Side-chain replacements in a minibinder against CcmA

The target is the cell shape determination protein CcmA from Nonlabens.

Target sequence: MLKSKNQVDKKATNASQNRIGQGTEIEGDITSKGGFRIDGLLKGSLKTTGKVVIGREGRILGTLVCSNADIEGAFEGDMTVENLLSLKATAVVNGEVVTGKLMVEPGTEFNGSCTMNQGVKKLDTTKGGKKAGKTA

Starting binder: GPPYIEITNERGKLKIRSNDPSIREVRRPTDNTLWYRYRSEDGKTYYLLIVFRADGERLTLKLKIYKPEEVPELAQ

The two are predicted to dock like this:
Amino acid sequence: MLKSKNQVDKKATNASQNRIGQGTEIEGDITSKGGFRIDGLLKGSLKTTGKVVIGREGRILGTLVCSNADIEGAFEGDMTVENLLSLKATAVVNGEVVTGKLMVEPGTEFNGSCTMNQGVKKLDTTKGGKKAGKTA
Amino acid sequence: GPPYIEITNERGKLKIRSNDPSIREVRRPTDNTLWYRYRSEDGKTYYLLIVFRADGERLTLKLKIYKPEEVPELAQ
């Protein structure tokens, strides 16, 4: 039983995977193209084009922008998930969510609002360019 | 797999699907407020409150999950 396609994906995925272990606390902003698994605490923002998993012990306080997310742990703040947000039974989410599709397991705690625009809009392209974009 | 409720927006209309026949709408107090009942894999019953607004093709949802003892009027 061979999974040769998975091997190719695994090789590319290993180059892009990021893990924040239990007991690690970060205050700041993370920008990436890779996937993330958060088992520690992030206070600030995580913006990536990859998938984010918040593990059961993980917490994000602030802003999350990603393509897909699985939440087993805690989130508070503003979350934009382009495609699928999956809230597992242990999840605790407080705040504002924008996503294309929402899956909710029984037991999830969700306090806040979820906005679903018709069709998936661009994930942070040039539309926000009215800001002072040359603040380099 | 585990039971779940899938929520999507179809041109400003709220669509709810589930993978488990025990998940069903049990009350609709207003056009924009509805309650679902579902059972988790550990056999416990939960109630999901969904309050939504449509603004054109945009849906905004508020969701809250309750235990039966928190909403006794639904458990009866």

Every structure and outcome here is computed by predicting and comparing interfaces, and none is measured.

1. Q: What does I5V/N9H do to the starting binder? A: It is predicted to weaken binding, so the start remains the best design so far. In the binder's first strand, Ile5 pairs with the backbone of target Val104, while Asn9 rests against target Met116 and hydrogen-bonds to its backbone. The variant cannot be placed reliably on the target. Histidine may fit poorly where the smaller amide sat, but the shorter side chain at position 5 could also be responsible.

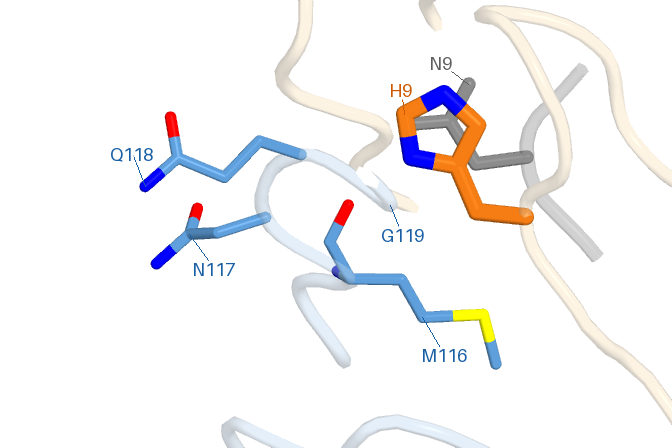
N9H beside target Met116, Asn117 and Gln118, with the old side chain gray, the new one orange and target residues blue. The close-ups each come from a single predicted structure, whose polar contacts are dashed; some don't hold up in repeat predictions, and the text doesn't count them.

2. Q: How does Y4K/E6W, at the beginning of that strand, fare? A: Predicted binding is about the same, and the pair is set aside. Binder Lys4 keeps tyrosine's contact with target Met103 but loses Glu105. Binder Trp6 still touches target Met103, but gives up glutamate's salt bridge to target Lys101. Neither lost contact seems essential, unless the replacements offset each other.

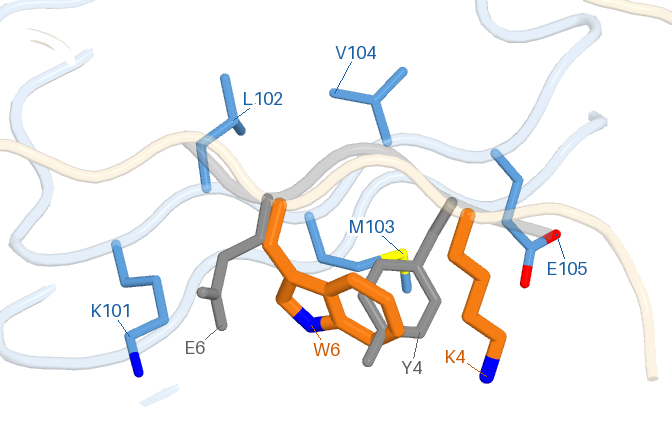
Y4K/E6W along the target stretch from Lys101 to Glu105.

3. Q: And L63V, in the binder's sixth strand? A: It makes little difference to predicted binding, and leucine stays. Valine lies against target Phe110 as leucine did, and binder Ile65 gains contact with target Val104. Either aliphatic side chain appears to be an adequate partner for the aromatic ring.

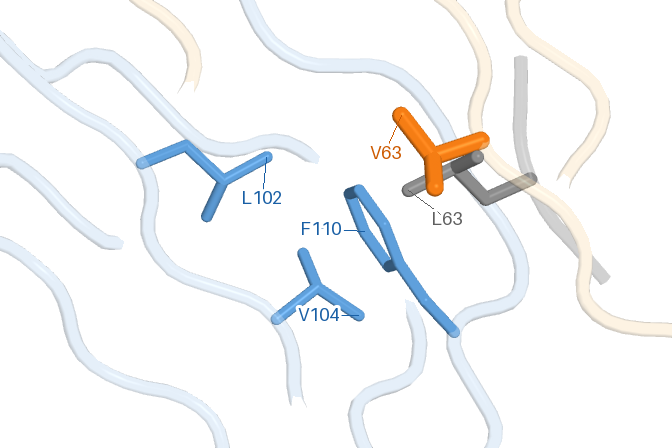
L63V with target Leu102, Val104 and Phe110.

4. Q: What happens two positions earlier, with L61Y? A: The result is a far poorer predicted binder and is dropped. Binder Leu61 pairs with the backbone of target Cys114 and nestles against Cys114 and Met116. With tyrosine, no trustworthy arrangement of the complex emerges. A plausible reading is that this nonpolar patch cannot accommodate a ring tipped with a hydroxyl, which needs both room and a hydrogen-bond partner.

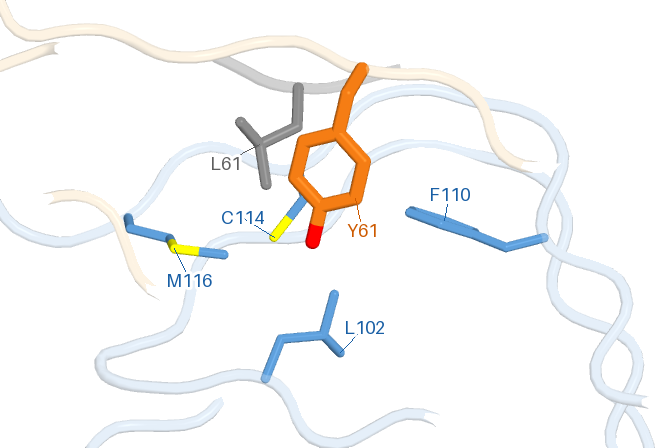
L61Y with target Leu102, Phe110, Cys114 and Met116.

5. Q: What about I65F, farther along the same strand? A: This is predicted to strengthen binding greatly, and it becomes the best design so far. Binder Ile65 touched only target Thr108, whereas phenylalanine also meets Val104, Glu105 and Pro106, where the target's strand runs into a loop. Binder Leu63 gains contact with target Val104, and binder Glu6 leaves target Met103. The broad ring probably covers surface that isoleucine leaves open in this design.

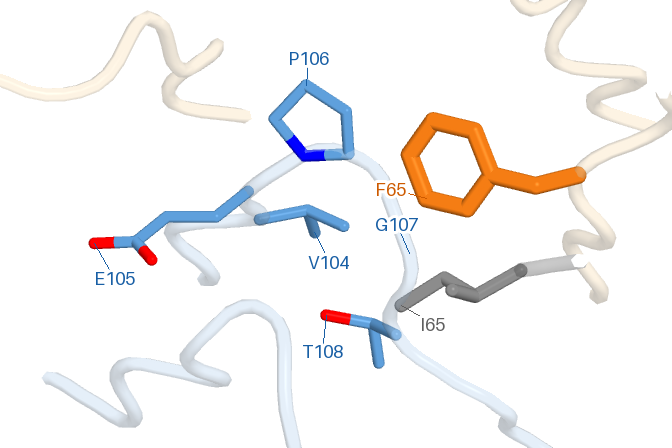
I65F with the target segment from Val104 to Thr108.

6. Q: With binder Phe65 in place, what does Y4L/L59F bring? A: Predicted binding weakens, and neither replacement is kept. Binder Leu4 holds on to target Glu105 but loses Met103, which binder Glu6 now touches. In the sixth strand, binder Phe59 retains the backbone hydrogen bond to target Met116 and adds packing against it. These contacts do not explain the decline or show which replacement causes it.

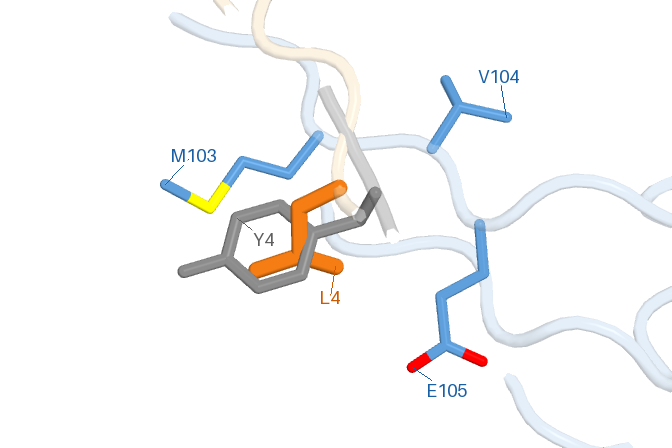
Y4L with target Met103, Val104 and Glu105.

7. Q: How does L59E/F65Y compare? A: It is predicted to weaken binding sharply and is discarded. Beforehand, binder Leu59 pairs with the backbone of target Met116, and binder Phe65 covers the target loop around Pro106. Afterward, the binder's placement is too uncertain to read contacts from. A charge beside the paired strands could be costly, since it may have to shed water, but this round alone cannot separate that from the new hydroxyl.

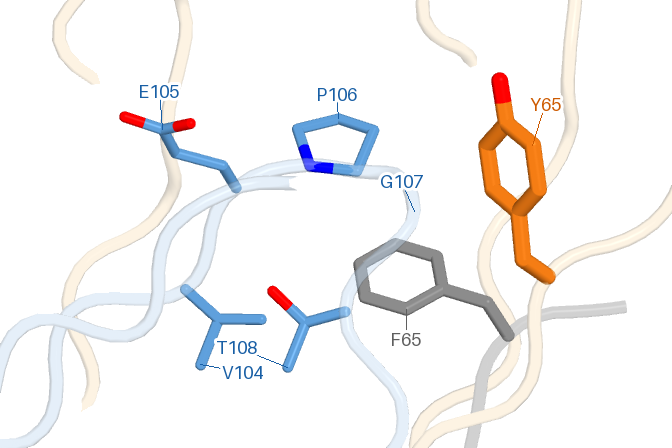
F65Y with target residues Val104 through Thr108.

8. Q: What follows from T8S/Y46W, in the first and fifth strands? A: The variant is a better predicted binder, and both replacements carry forward. Binder Ser8 touches target Lys101 just as threonine did. Binder Tyr46 had no consistent contact with the target, but tryptophan reaches target Pro106 and Gly107. A large ring lying against that loop is the likelier source of the gain, although neither replacement is tested alone.

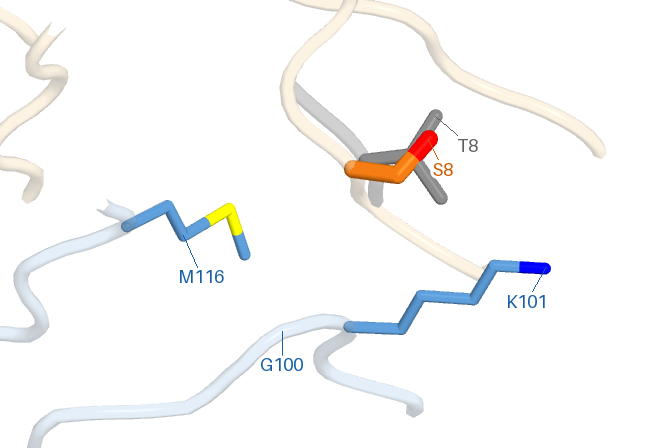
T8S with target Gly100, Lys101 and Met116.

9. Q: What if tyrosine is tried at binder position 65 again, as Y38M/F65Y? A: This pair is predicted to strengthen binding and joins the best design so far. In the fourth strand, binder Met38 keeps contact with target Pro106 but loses the hydrogen bond that Tyr38 made to the backbone of target Val104. Binder Tyr65 now bonds to the backbone of target Val104 and Glu105, keeps phenylalanine's packing and adds target Gly107. Elsewhere, binder Glu6 forms a salt bridge with target Lys101, and binder Pro3 leaves target Pro106. One tyrosine seems to take over the other's hydrogen bonding, so the gain may depend on both replacements. It also points to L59E as the likely trouble in round 7.

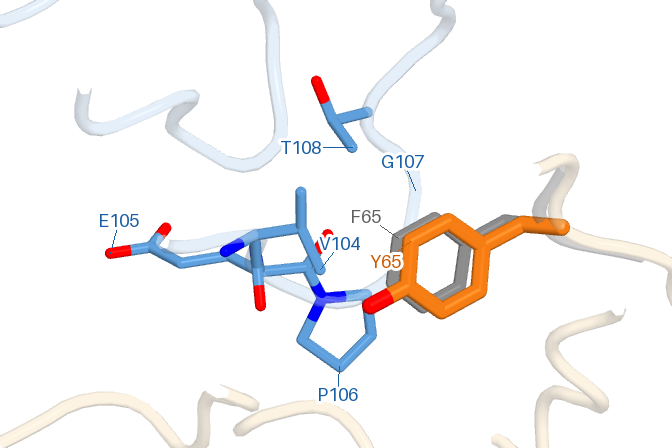
F65Y with target Val104, Glu105, Pro106, Gly107 and Thr108.

10. Q: Where does S40D, in the fourth strand, leave the design? A: About level in predicted binding, so serine stays. Aspartate touches target Pro106 as serine did, while binder Tyr65 loses its hydrogen bond to the backbone of target Glu105. This spot apparently tolerates a charge, and that particular bond may contribute little.

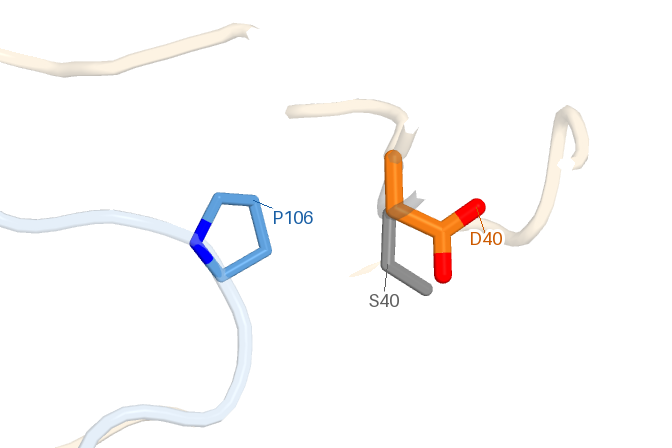
S40D beside target Pro106.

11. Q: What do two arginines, L59R/L61R, do in the sixth strand? A: They make a much poorer predicted binder and are not kept. Binder Arg59 loses the backbone bond to target Met116 and engages Thr115 instead. Binder Arg61 leaves target Cys114 and Met116 and only grazes Gly112 and Ser113. The backbone bond to target Cys114 passes to binder Thr60, while binder Arg58, Lys62 and Tyr65 also lose interactions. The strand appears to slip out of register, perhaps to keep the charges away from nonpolar surface.

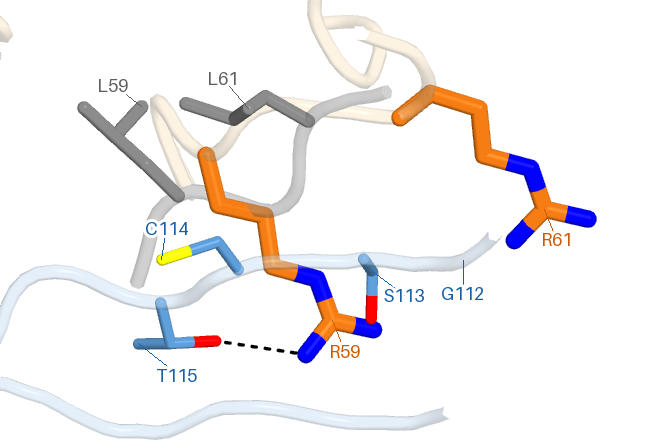
L59R/L61R with target Gly112 through Thr115, the earlier binder overlaid on the variant's pose.

12. Q: How does I7L/L61F turn out? A: Predicted binding hardly moves, and the pair is left behind. Binder Leu7 keeps the backbone bond to target Leu102 but loses contact with Met116. Binder Phe61 preserves leucine's backbone bond and packing and also reaches target Leu102, while binder Pro3 returns to target Pro106. A ring can therefore fit at position 61, at least alongside Leu7, which suggests that the hydroxyl was the difficulty in round 4.

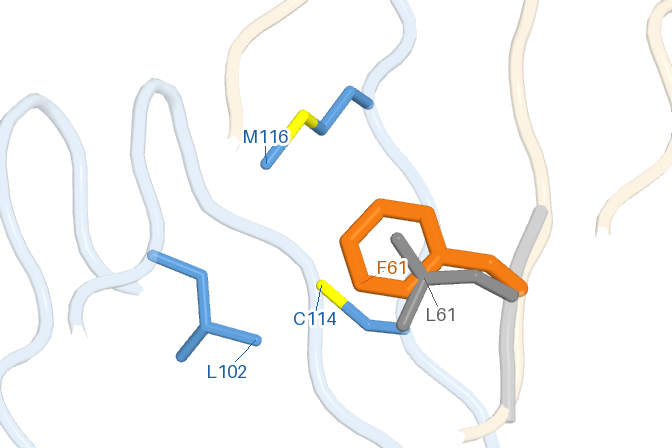
L61F with target Leu102, Cys114 and Met116.

13. Q: What is the effect of removing a loop side chain with E57G? A: There is no appreciable change in predicted binding, and glutamate stays. Binder Glu57 only brushes target Met116, Asn117, Gln118 and Val120, and glycine brushes all of these but Val120. There seems to be little interaction here to lose.

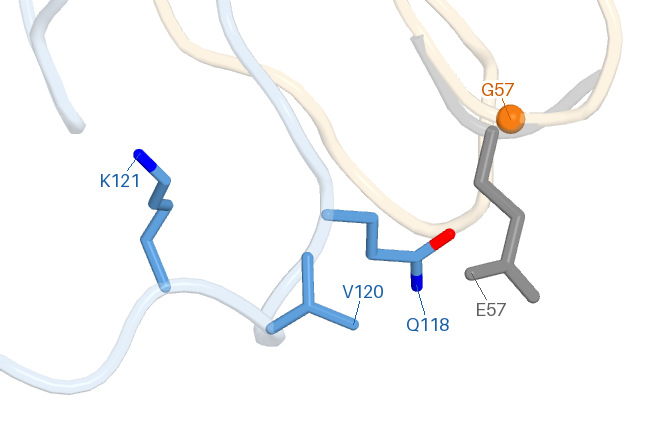
E57G with target Gln118, Val120 and Lys121.

14. Q: And W46Y/Y65L, both facing the target's Pro106 loop? A: This is a comparable predicted binder, so the best design so far stands. Binder Tyr46 now touches target Pro106 and Gly107 as tryptophan did. Binder Leu65 keeps only those same partners, losing tyrosine's hydrogen bonds and other packing, and binder Leu63 leaves target Val104. Meanwhile, binder Ile5 and Ile7 settle against target Val104 and Leu102, respectively, which may compensate.

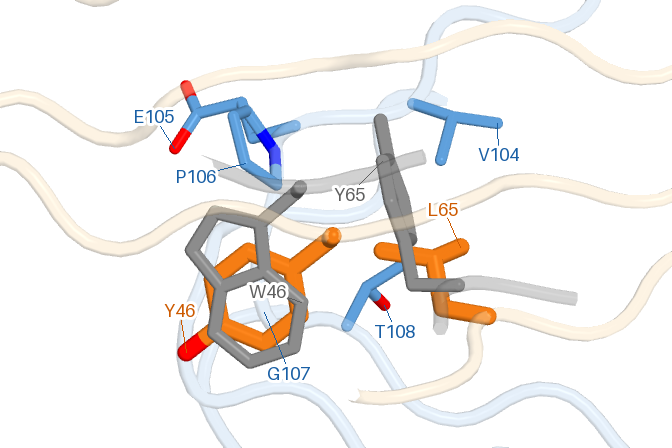
W46Y/Y65L with target residues Val104 through Thr108.

15. Q: What does I7L/Y65I do, restoring the original residue at binder position 65? A: Predicted binding is roughly unchanged, and the pair is not adopted. Binder Ile65 touches only target Thr108, and binder Leu63 loses target Val104. Binder Leu7 keeps its backbone bond and shifts its packing from target Met116 to Leu102, while binder Ile5 gains target Val104. Round 5 would suggest a large loss, and the contacts do not fully explain its absence. Repacking of the first strand, or the replacements adopted since then, may make the ring less necessary.

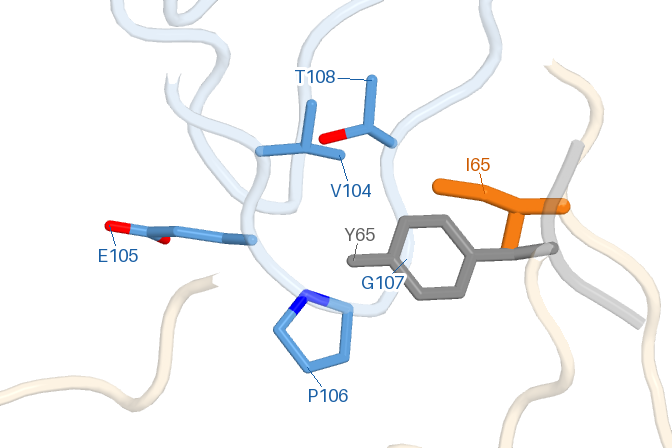
Y65I with target residues Val104 through Thr108.

16. Q: What comes of L59K on its own? A: It is predicted to weaken binding greatly, so leucine stays. Binder Lys59 retains the backbone bond to target Met116, but neighbouring Arg58 loses its hydrogen bond to target Asn117, and binder Pro3 gains target Pro106. Such modest changes hardly account for so large a loss. Still, every variant with a charge at position 59 fares much worse, suggesting that this site disfavors either sign.

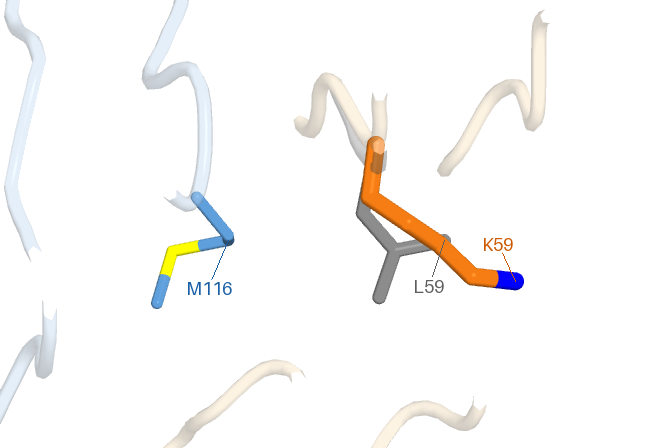
L59K beside target Met116, the earlier binder overlaid on the variant's pose.

17. Q: How does the design respond to a shorter acid in the loop, E57D? A: Predicted binding holds about steady, and the replacement is not taken. Binder Asp57 skims target Met116 and Gln118, without glutamate's faint contacts to target Asn117 and Val120. As with glycine, the position looks peripheral.

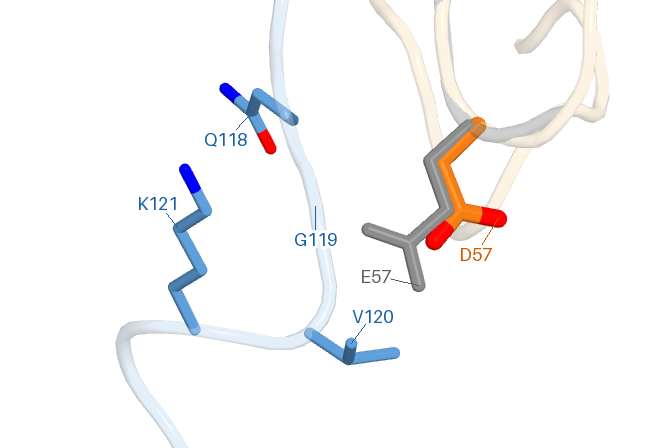
E57D with target Gln118 through Lys121.

The best design overall is the one from round 9, a far better predicted binder than the start, with a confidently modelled interface. Relative to the start, it carries T8S/Y38M/Y46W/I65Y.

Final binder: GPPYIEISNERGKLKIRSNDPSIREVRRPTDNTLWYRMRSEDGKTWYLLIVFRADGERLTLKLKYYKPEEVPELAQ

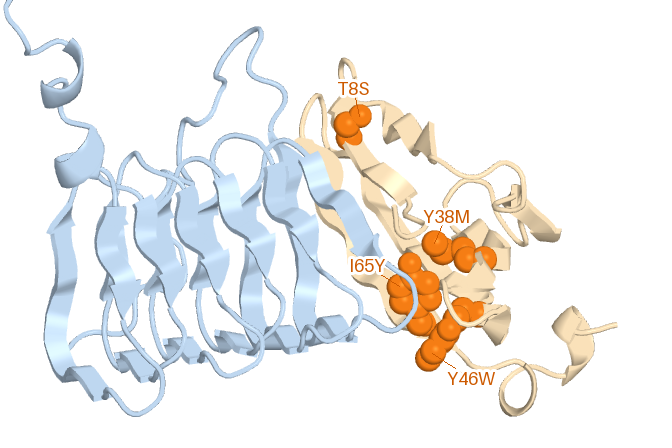
The whole final complex, with the target pale blue, the binder pale orange and the T8S/Y38M/Y46W/I65Y side chains as orange spheres.

The predictions favor a binder that pairs backbone to backbone with two target strands. Binder positions 5 and 7 bond to target Val104 and Leu102, and binder positions 59 and 61 to target Met116 and Cys114. Nonpolar side chains suit these strands: isoleucine at 5, isoleucine or leucine at 7, leucine at 59 and 61, and leucine or valine at 63. Phenylalanine at 61 is tolerated together with leucine at 7. Binder Asn9, which bonds to the target backbone, seems worth keeping, although it is never changed alone.

Around target Pro106, the predictions favor broad coverage, with binder Tyr65 bonding to the target backbone and Met38 and Trp46 packing on the loop. An aromatic ring at 65 gives the clearest single gain, though aliphatic residues match it in later combinations where the first strand packs more closely. Binder positions 40 and 57 accept the replacements tried, and the salt bridge from binder Glu6 appears dispensable. What the predictions disfavor most is a charge at binder position 59 and a tyrosine, or probably a charge, at 61.